# Shaping an antibody against ribosomal protein eL31

The target is eL31, a protein of the large ribosomal subunit, from an unclassified Candidatus Bathyarchaeota archaeon.

Target sequence: MSGEETSEERVITINLKRIWEYSGRVRAPKAVRFVREQAARHLKTNPENVKIDEELNRYIWSRGLKHPPRKVRVKAERTEEDMYVLKLAG

The binder is an antibody Fv with these starting sequences: VH: QVQLVQSGAEVKKPGASVKVSCKAFGYTITDSLIHWVRQAPGQGLEWVGWISPDLDVTNYAQKFQGRVTMTRDTSISTAYMELSRLRSDDTAVYYCARSNLFTGGLDIWGQGTMVTVSS VL: DIQMTQSPSSVSASVGDRVTIACRASESIDDDLNWYQQRPGKAPQLLIYAASKLQSGVPSRFSGSGSGTDFTLTINSLQPEDFATYYCQQYYGYTWTFGGGTKLEIK

Predicted starting complex, target first:
Amino acid sequence: MSGEETSEERVITINLKRIWEYSGRVRAPKAVRFVREQAARHLKTNPENVKIDEELNRYIWSRGLKHPPRKVRVKAERTEEDMYVLKLAG
Amino acid sequence: QVQLVQSGAEVKKPGASVKVSCKAFGYTITDSLIHWVRQAPGQGLEWVGWISPDLDVTNYAQKFQGRVTMTRDTSISTAYMELSRLRSDDTAVYYCARSNLFTGGLDIWGQGTMVTVSS
Amino acid sequence: DIQMTQSPSSVSASVGDRVTIACRASESIDDDLNWYQQRPGKAPQLLIYAASKLQSGVPSRFSGSGSGTDFTLTINSLQPEDFATYYCQQYYGYTWTFGGGTKLEIK
């Protein structure tokens, strides 16, 4: 019972292939932005209400500016002020 | 023409917090990361972390995790670094610097803010 | 974190000399390495980015080389203004790290 809880409504798979079309040194920042924007669309909210968890940010940046993952699975958890936190889905 | 201007020197007691500001002129702050780098007297450079002003996303060195908070106010082109639970070994000059997202280099540096922590 | 080890920690040289400073990363960082110059009492200044690319306004007597784990900054024909401390810095990993610095002193 104490483990993570996931559902189809809360887990989003985001394909980052489009980000790899950009110059290498801009990819990781653009990937984080894209993840936030895509999650906001799925959650029907503004990107400003979607925060990136430290583990998720670390995963996207784990190989520096040039080498984000090709896709990422995230889960959205609602916080107390109409805000969501995106976490890496495991 | 492009420059980063930091707030003035601070003297703090152990256990206090300090908040340093870094105001950008001559460019759009959302086009860069803003880094914070410190240098204790007579010592080398130590990376503290960065913030993406556009994304409001941060990355901190492990040593500072839990004690540092980086924020920004894009309406006044300003980034902030707050360091809490200060210790005497936090005495340093704290620099802000921008990295160009294309090159990765810290090509514009603020003038530095001396933070002194003493009883 | 990726550790950056600079050597030597200091070097004495004369105007006109050629100086080489080494930087080693604890794991491969491709070419994601910067070099900075810091004169006493001043903020650092970017010299070289992407291991070998010269920042605008930097004299051509500065050059960088290397990739992977081993990197070198070379200063040909030292000038009086080159006596400063030099830092390497990686930006490959999640966190960014500086080398310990190399102080270049006049002999």

The site spans helical stretches from Pro29 to Arg36 and from Glu54 to Ser62, the strand residue Ile52, and loops carrying Arg25, Val26 and Arg63 to His67.

Binder residues take the prefix H: (heavy chain) or L: (light chain), while target residues have none. Numbering is sequential along each chain. Every structure and binding outcome here is computed rather than measured. Each mutant is compared with the template, the best design so far.

## 1. H:Gly104Glu

Suppose H:Gly104Glu were present. Would the antibody be a poorer predicted binder?

Result: Yes, a poorer one. H:Gly104, in CDR-H3, only grazes Leu65. The mutant cannot be placed reliably on the target, so contacts cannot explain the loss. The template stays.

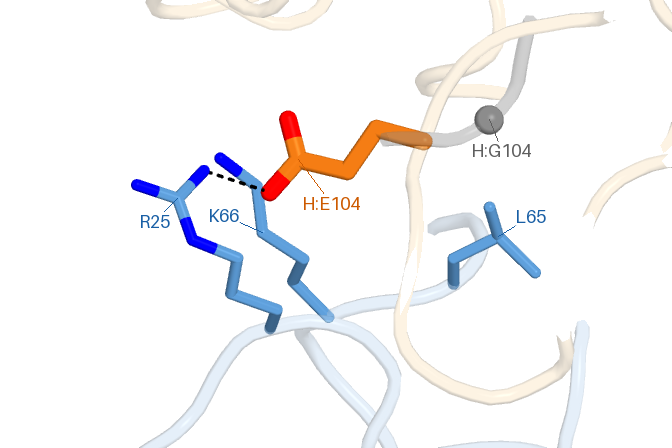
H:Gly104Glu with Arg25, Leu65 and Lys66, showing the old side chain in gray, the new one in orange and target residues in blue. Dashes in these pictures mark polar contacts in a single prediction; the text follows the consensus of the predictions, so the two can differ.

## 2. L:Tyr94Trp

What is the predicted binding outcome of L:Tyr94Trp?

Result: No meaningful shift. L:Tyr94, in CDR-L3, rests against Arg58 and Trp61. The mutant's pose is too uncertain to show whether tryptophan does likewise. Tyrosine is kept.

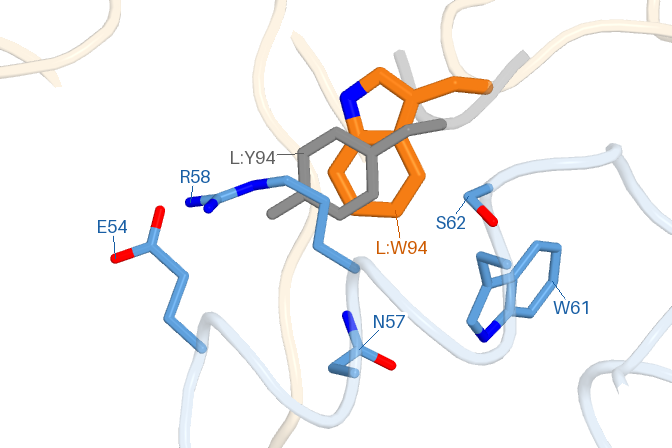
L:Tyr94Trp with target residues Glu54, Asn57, Arg58, Trp61 and Ser62.

## 3. L:Tyr91Gln

With L:Tyr91Gln, would the binder be expected to hold the target more firmly?

Result: No, about as firmly as before. Both side chains lie against Leu65, suggesting that this CDR-L3 contact does not require an aromatic ring. The template is unchanged.

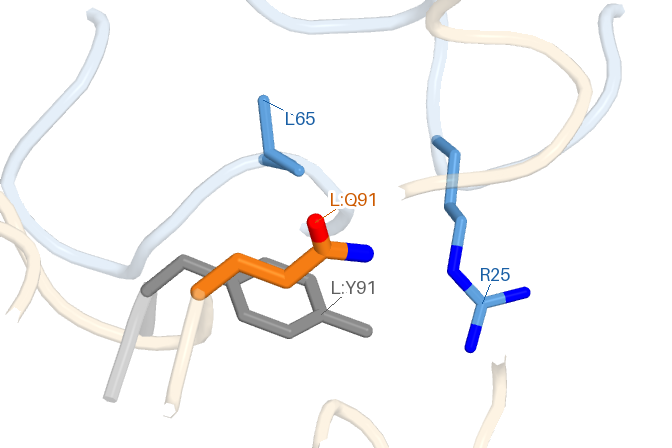
L:Tyr91Gln with the target's Arg25 and Leu65.

## 4. L:Asp32Asn

Does L:Asp32Asn raise predicted binding?

Result: It doesn't; it lowers it. L:Asp32, in CDR-L1, forms salt bridges with Arg25 and Lys66. Asparagine is similar in size but neutral, so the missing charge is the likely cause, although the mutant gives no dependable pose. Aspartate stays.

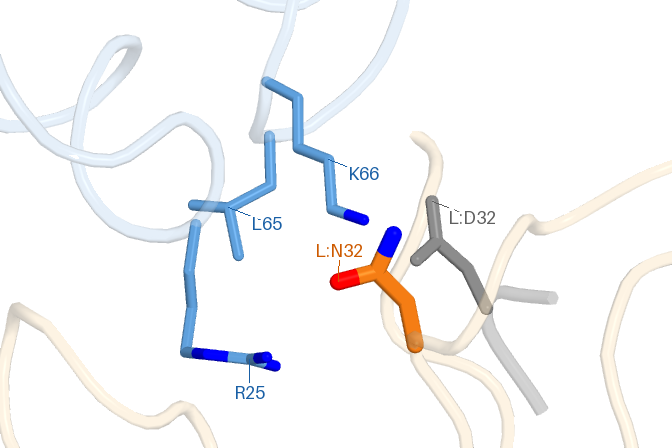
L:Asp32Asn with the target's Arg25, Leu65 and Lys66.

## 5. H:Ser52Asp

Does H:Ser52Asp weaken modelled binding?

Result: No, it strengthens it greatly. H:Ser52, in CDR-H2, has no consistent partner, whereas aspartate forms a salt bridge with Arg33. That arginine also gains a backbone hydrogen bond from H:Thr30 and packing from H:Asp54, while H:Leu101 leaves Pro29. A second acid beside H:Asp54 probably helps secure the positive side chain. This mutant becomes the template.

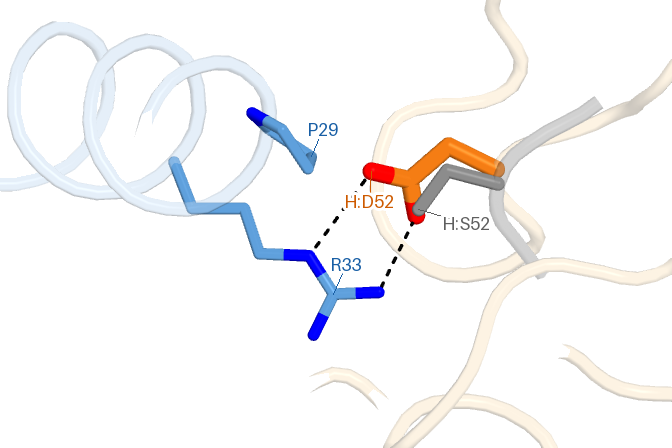
H:Ser52Asp with the target's Pro29 and Arg33.

## 6. H:Phe102Tyr and L:Tyr94Gly

Suppose H:Phe102Tyr and L:Tyr94Gly were both present. Would predicted binding be poorer?

Result: Yes, far poorer. H:Phe102, in CDR-H3, packs against Gly24 and shares a backbone hydrogen bond with Arg25, but tyrosine only brushes Arg25. L:Gly94 gives up a hydrogen bond to Arg58 and packing against Arg58 and Trp61. This mutant alone cannot divide the blame, and neither replacement is kept.

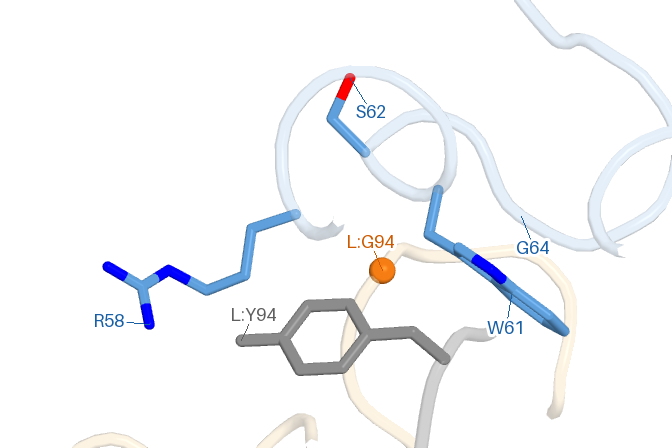
L:Tyr94Gly with the target's Arg58, Trp61, Ser62 and Gly64.

## 7. L:Tyr94Trp

What is the computed binding outcome of L:Tyr94Trp in the current template?

Result: A large reduction. Tryptophan still lies against Arg58 and Trp61 and reaches Ser62, but loses the hydrogen bond to Arg58. The H:Thr30 bond and H:Asp54 packing at Arg33 also disappear. The bulkier ring may disturb an arrangement that arrives with H:Asp52, which would explain its neutrality in mutant 2. The template stays.

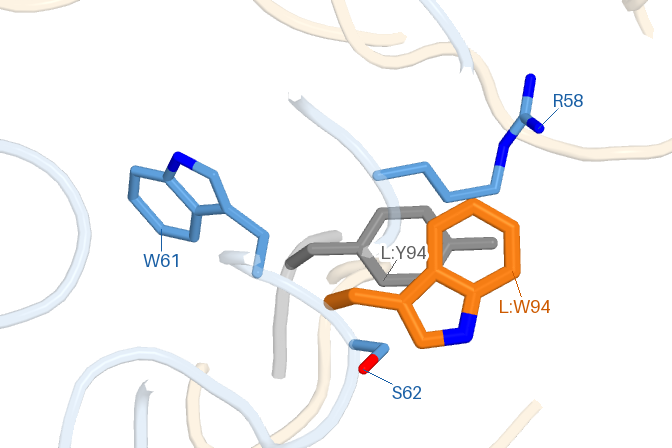
L:Tyr94Trp with the target's Arg58, Trp61 and Ser62.

## 8. L:Tyr94Gly

With L:Tyr94Gly alone, would the modelled binder hold on more firmly?

Result: No, less firmly. Faint contacts from Trp61 to Gly64 replace tyrosine's packing and hydrogen bond, probably because glycine has no side chain to cover this surface. The loss is smaller than in mutant 6, suggesting that H:Phe102Tyr adds to the damage there. L:Tyr94 is retained.

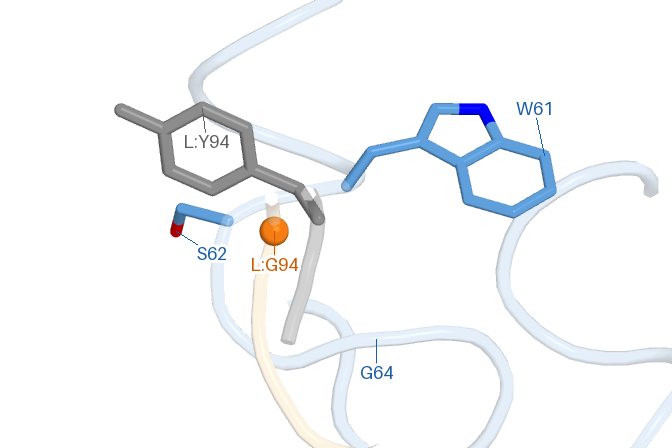
L:Tyr94Gly with the target's Trp61, Ser62 and Gly64, the old binder superimposed on the new pose.

## 9. H:Ser99Leu and H:Phe102Tyr

Do H:Ser99Leu and H:Phe102Tyr together raise predicted binding?

Result: They do. In CDR-H3, H:Leu99 lightly touches Val26, where serine has no lasting contact. H:Tyr102 keeps the Gly24 and Arg25 contacts, adding packing against Ser23 and a backbone hydrogen bond to Tyr22. Nearby, H:Leu101 gains a backbone bond with Arg25 and contact with Lys30.

Given mutant 6, leucine may help the loop accommodate tyrosine, but neither replacement is tested alone. Both enter the template.

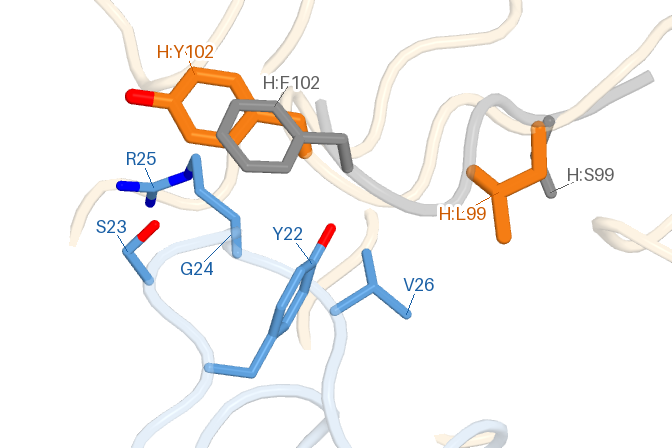
H:Ser99Leu and H:Phe102Tyr with target residues Tyr22 through Val26.

## 10. L:Asp31Gln

Does L:Asp31Gln weaken computed binding?

Result: Yes, severely. L:Asp31, in CDR-L1, forms salt bridges with Arg25 and Lys66, while neutral glutamine finds no stable partner. Arg25 also loses its bonds to L:Asp32, L:Tyr91 and H:Leu101, so this charge appears to support a wider network. The replacement is dropped.

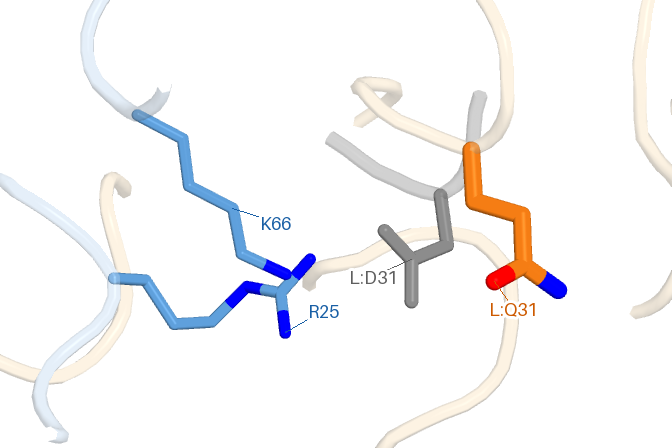
L:Asp31Gln with the target's Arg25 and Lys66.

## 11. H:Leu101Phe and L:Tyr94Ser

Suppose H:Leu101Phe and L:Tyr94Ser were present. Would the antibody be a poorer predicted binder?

Result: No, about as good as before. H:Phe101 keeps leucine's contacts and extends to Pro29 and Arg33. L:Ser94 loses the packing against Arg58 and Trp61, plus a hydrogen bond that in this template goes to Asn57. A gain may offset a loss, though the effects are not separated. Neither is carried forward.

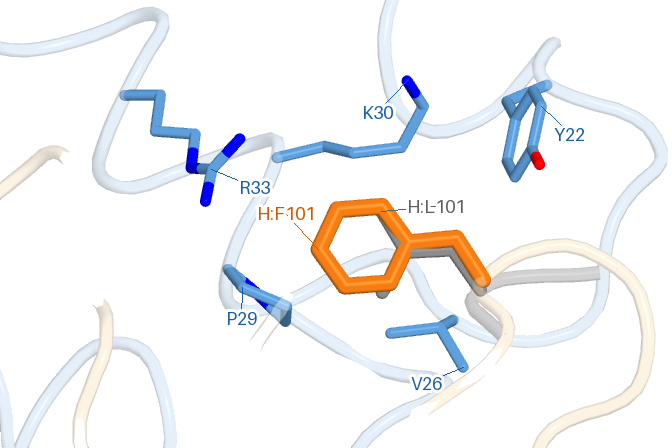
H:Leu101Phe with target residues Tyr22, Val26, Pro29, Lys30 and Arg33.

## 12. H:Leu55Phe

What is the predicted binding outcome of H:Leu55Phe?

Result: A large reduction. H:Leu55, in CDR-H2, nestles against Val32, Arg33 and Arg36. Phenylalanine keeps these and adds Ile52, yet backbone hydrogen bonds from H:Asp54 to Arg36 and from H:Leu101 to Arg25 vanish. The larger ring may fit only by displacing the binder's loops. Leucine stays.

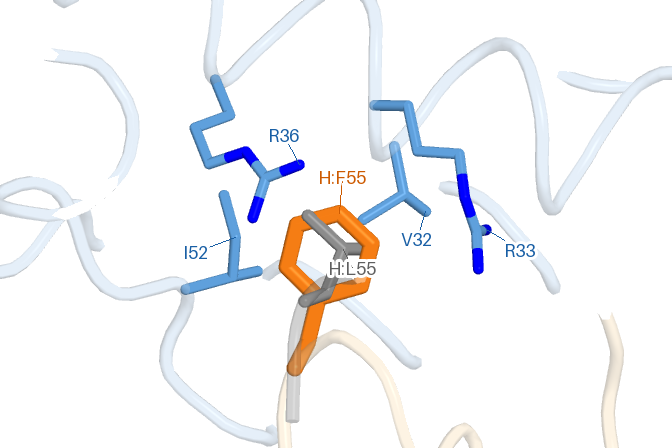
H:Leu55Phe with the target's Val32, Arg33, Arg36 and Ile52.

## 13. H:Gly104Glu

If the current template carried H:Gly104Glu, would it be expected to hold on more firmly?

Result: Yes, more firmly. Glycine only skims Arg25 and Val26, whereas glutamate packs against Arg25 and Leu65 and forms a salt bridge with Arg25. H:Leu101 trades its backbone bonds with Arg25 and Val26 for one to Lys30.

The same replacement lowers predicted binding in mutant 1, so the intervening changes probably let the acid reach its partner. This mutant becomes the template.

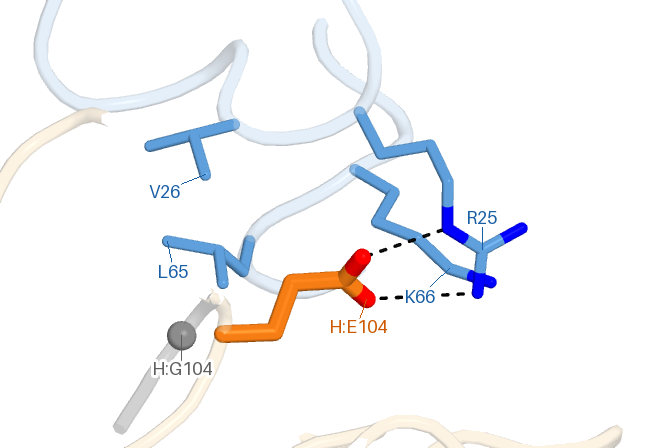
H:Gly104Glu with the target's Arg25, Val26, Leu65 and Lys66.

## 14. H:Ser32Tyr and L:Tyr92Glu

Do H:Ser32Tyr and L:Tyr92Glu raise modelled binding?

Result: They don't; they lower it sharply. H:Ser32, in CDR-H1, has a backbone hydrogen bond to Arg33, which tyrosine merely grazes. In CDR-L3, both L:Tyr92 and L:Glu92 make only light contact around Arg63 and Gly64. H:Leu101 loses its bond to Lys30, though L:Asp32 regains a salt bridge with Arg25. Crowding near Arg33 is plausible, but either replacement could be responsible. Both are discarded.

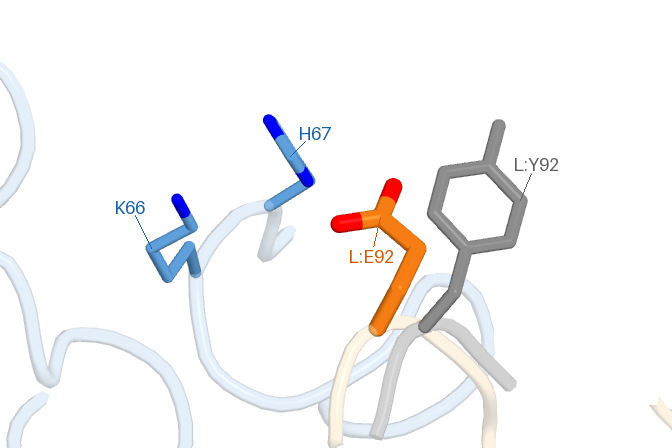
L:Tyr92Glu with the target's Lys66 and His67.

## 15. H:Leu55Lys and L:Gly93Ile

Do H:Leu55Lys and L:Gly93Ile weaken predicted binding?

Result: Yes, greatly. Lysine would bring positive charge to where H:Leu55 meets Arg33 and Arg36. Isoleucine would add bulk where L:Gly93, in CDR-L3, brushes Gly64. Without a trustworthy pose or separate mutants, both explanations remain conjecture. The template stays.

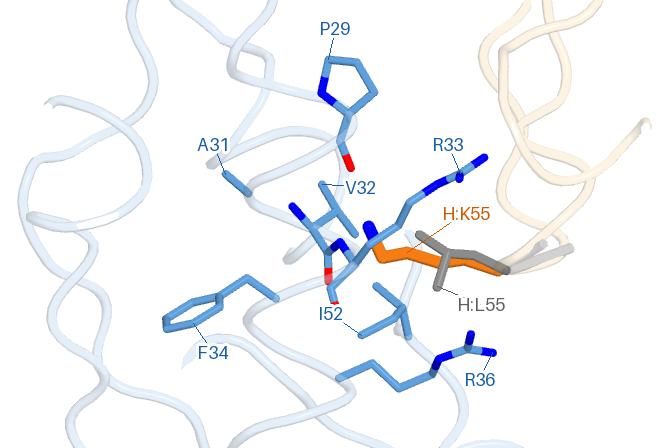
H:Leu55Lys overlaid on the template's pose, with target residues including Val32, Arg33, Arg36 and Ile52.

## The best design

Mutant 13 ranks highest, with predicted binding far better than the start. It carries H:Ser52Asp, H:Ser99Leu, H:Phe102Tyr and H:Gly104Glu, and its interface is modelled with confidence.

Final sequences: VH: QVQLVQSGAEVKKPGASVKVSCKAFGYTITDSLIHWVRQAPGQGLEWVGWIDPDLDVTNYAQKFQGRVTMTRDTSISTAYMELSRLRSDDTAVYYCARLNLYTEGLDIWGQGTMVTVSS VL: DIQMTQSPSSVSASVGDRVTIACRASESIDDDLNWYQQRPGKAPQLLIYAASKLQSGVPSRFSGSGSGTDFTLTINSLQPEDFATYYCQQYYGYTWTFGGGTKLEIK

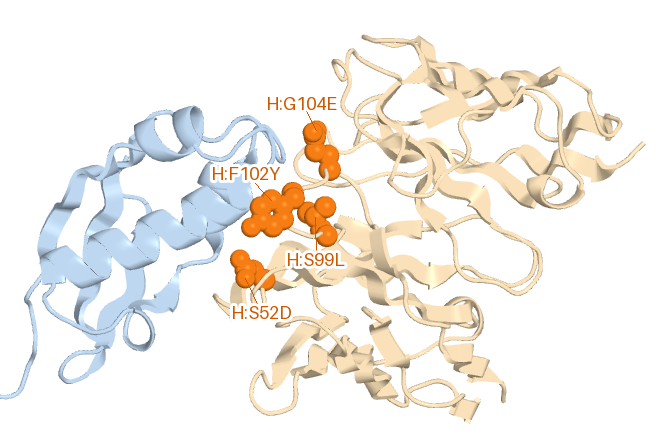
The final complex, with the target pale blue, the binder pale orange and side chains that differ from the start as orange spheres.

## What this target wants

The predictions favor acids facing two basic patches. H:Asp52 and H:Asp54 engage Arg33, with H:Asp54 also reaching Arg36. L:Asp31, L:Asp32 and H:Glu104 cover Arg25 and Lys66, although the glutamate helps only in the later template.

Between these charges, they favor well-fitted packing: H:Leu55 against Val32, Arg33 and Arg36, H:Leu101 against Pro29, and H:Trp50 and L:Tyr94 against Trp61. H:Leu99 and H:Tyr102 help as a pair, despite lacking firm target contacts in the final model. L:Tyr91 tolerates glutamine in the starting design.

The predictions argue against neutralizing L:Asp31 or L:Asp32, enlarging H:Leu55 to phenylalanine, or exchanging L:Tyr94 for glycine or tryptophan. A side chain that touches more of the target can still lower predicted binding, so check what each replacement costs elsewhere.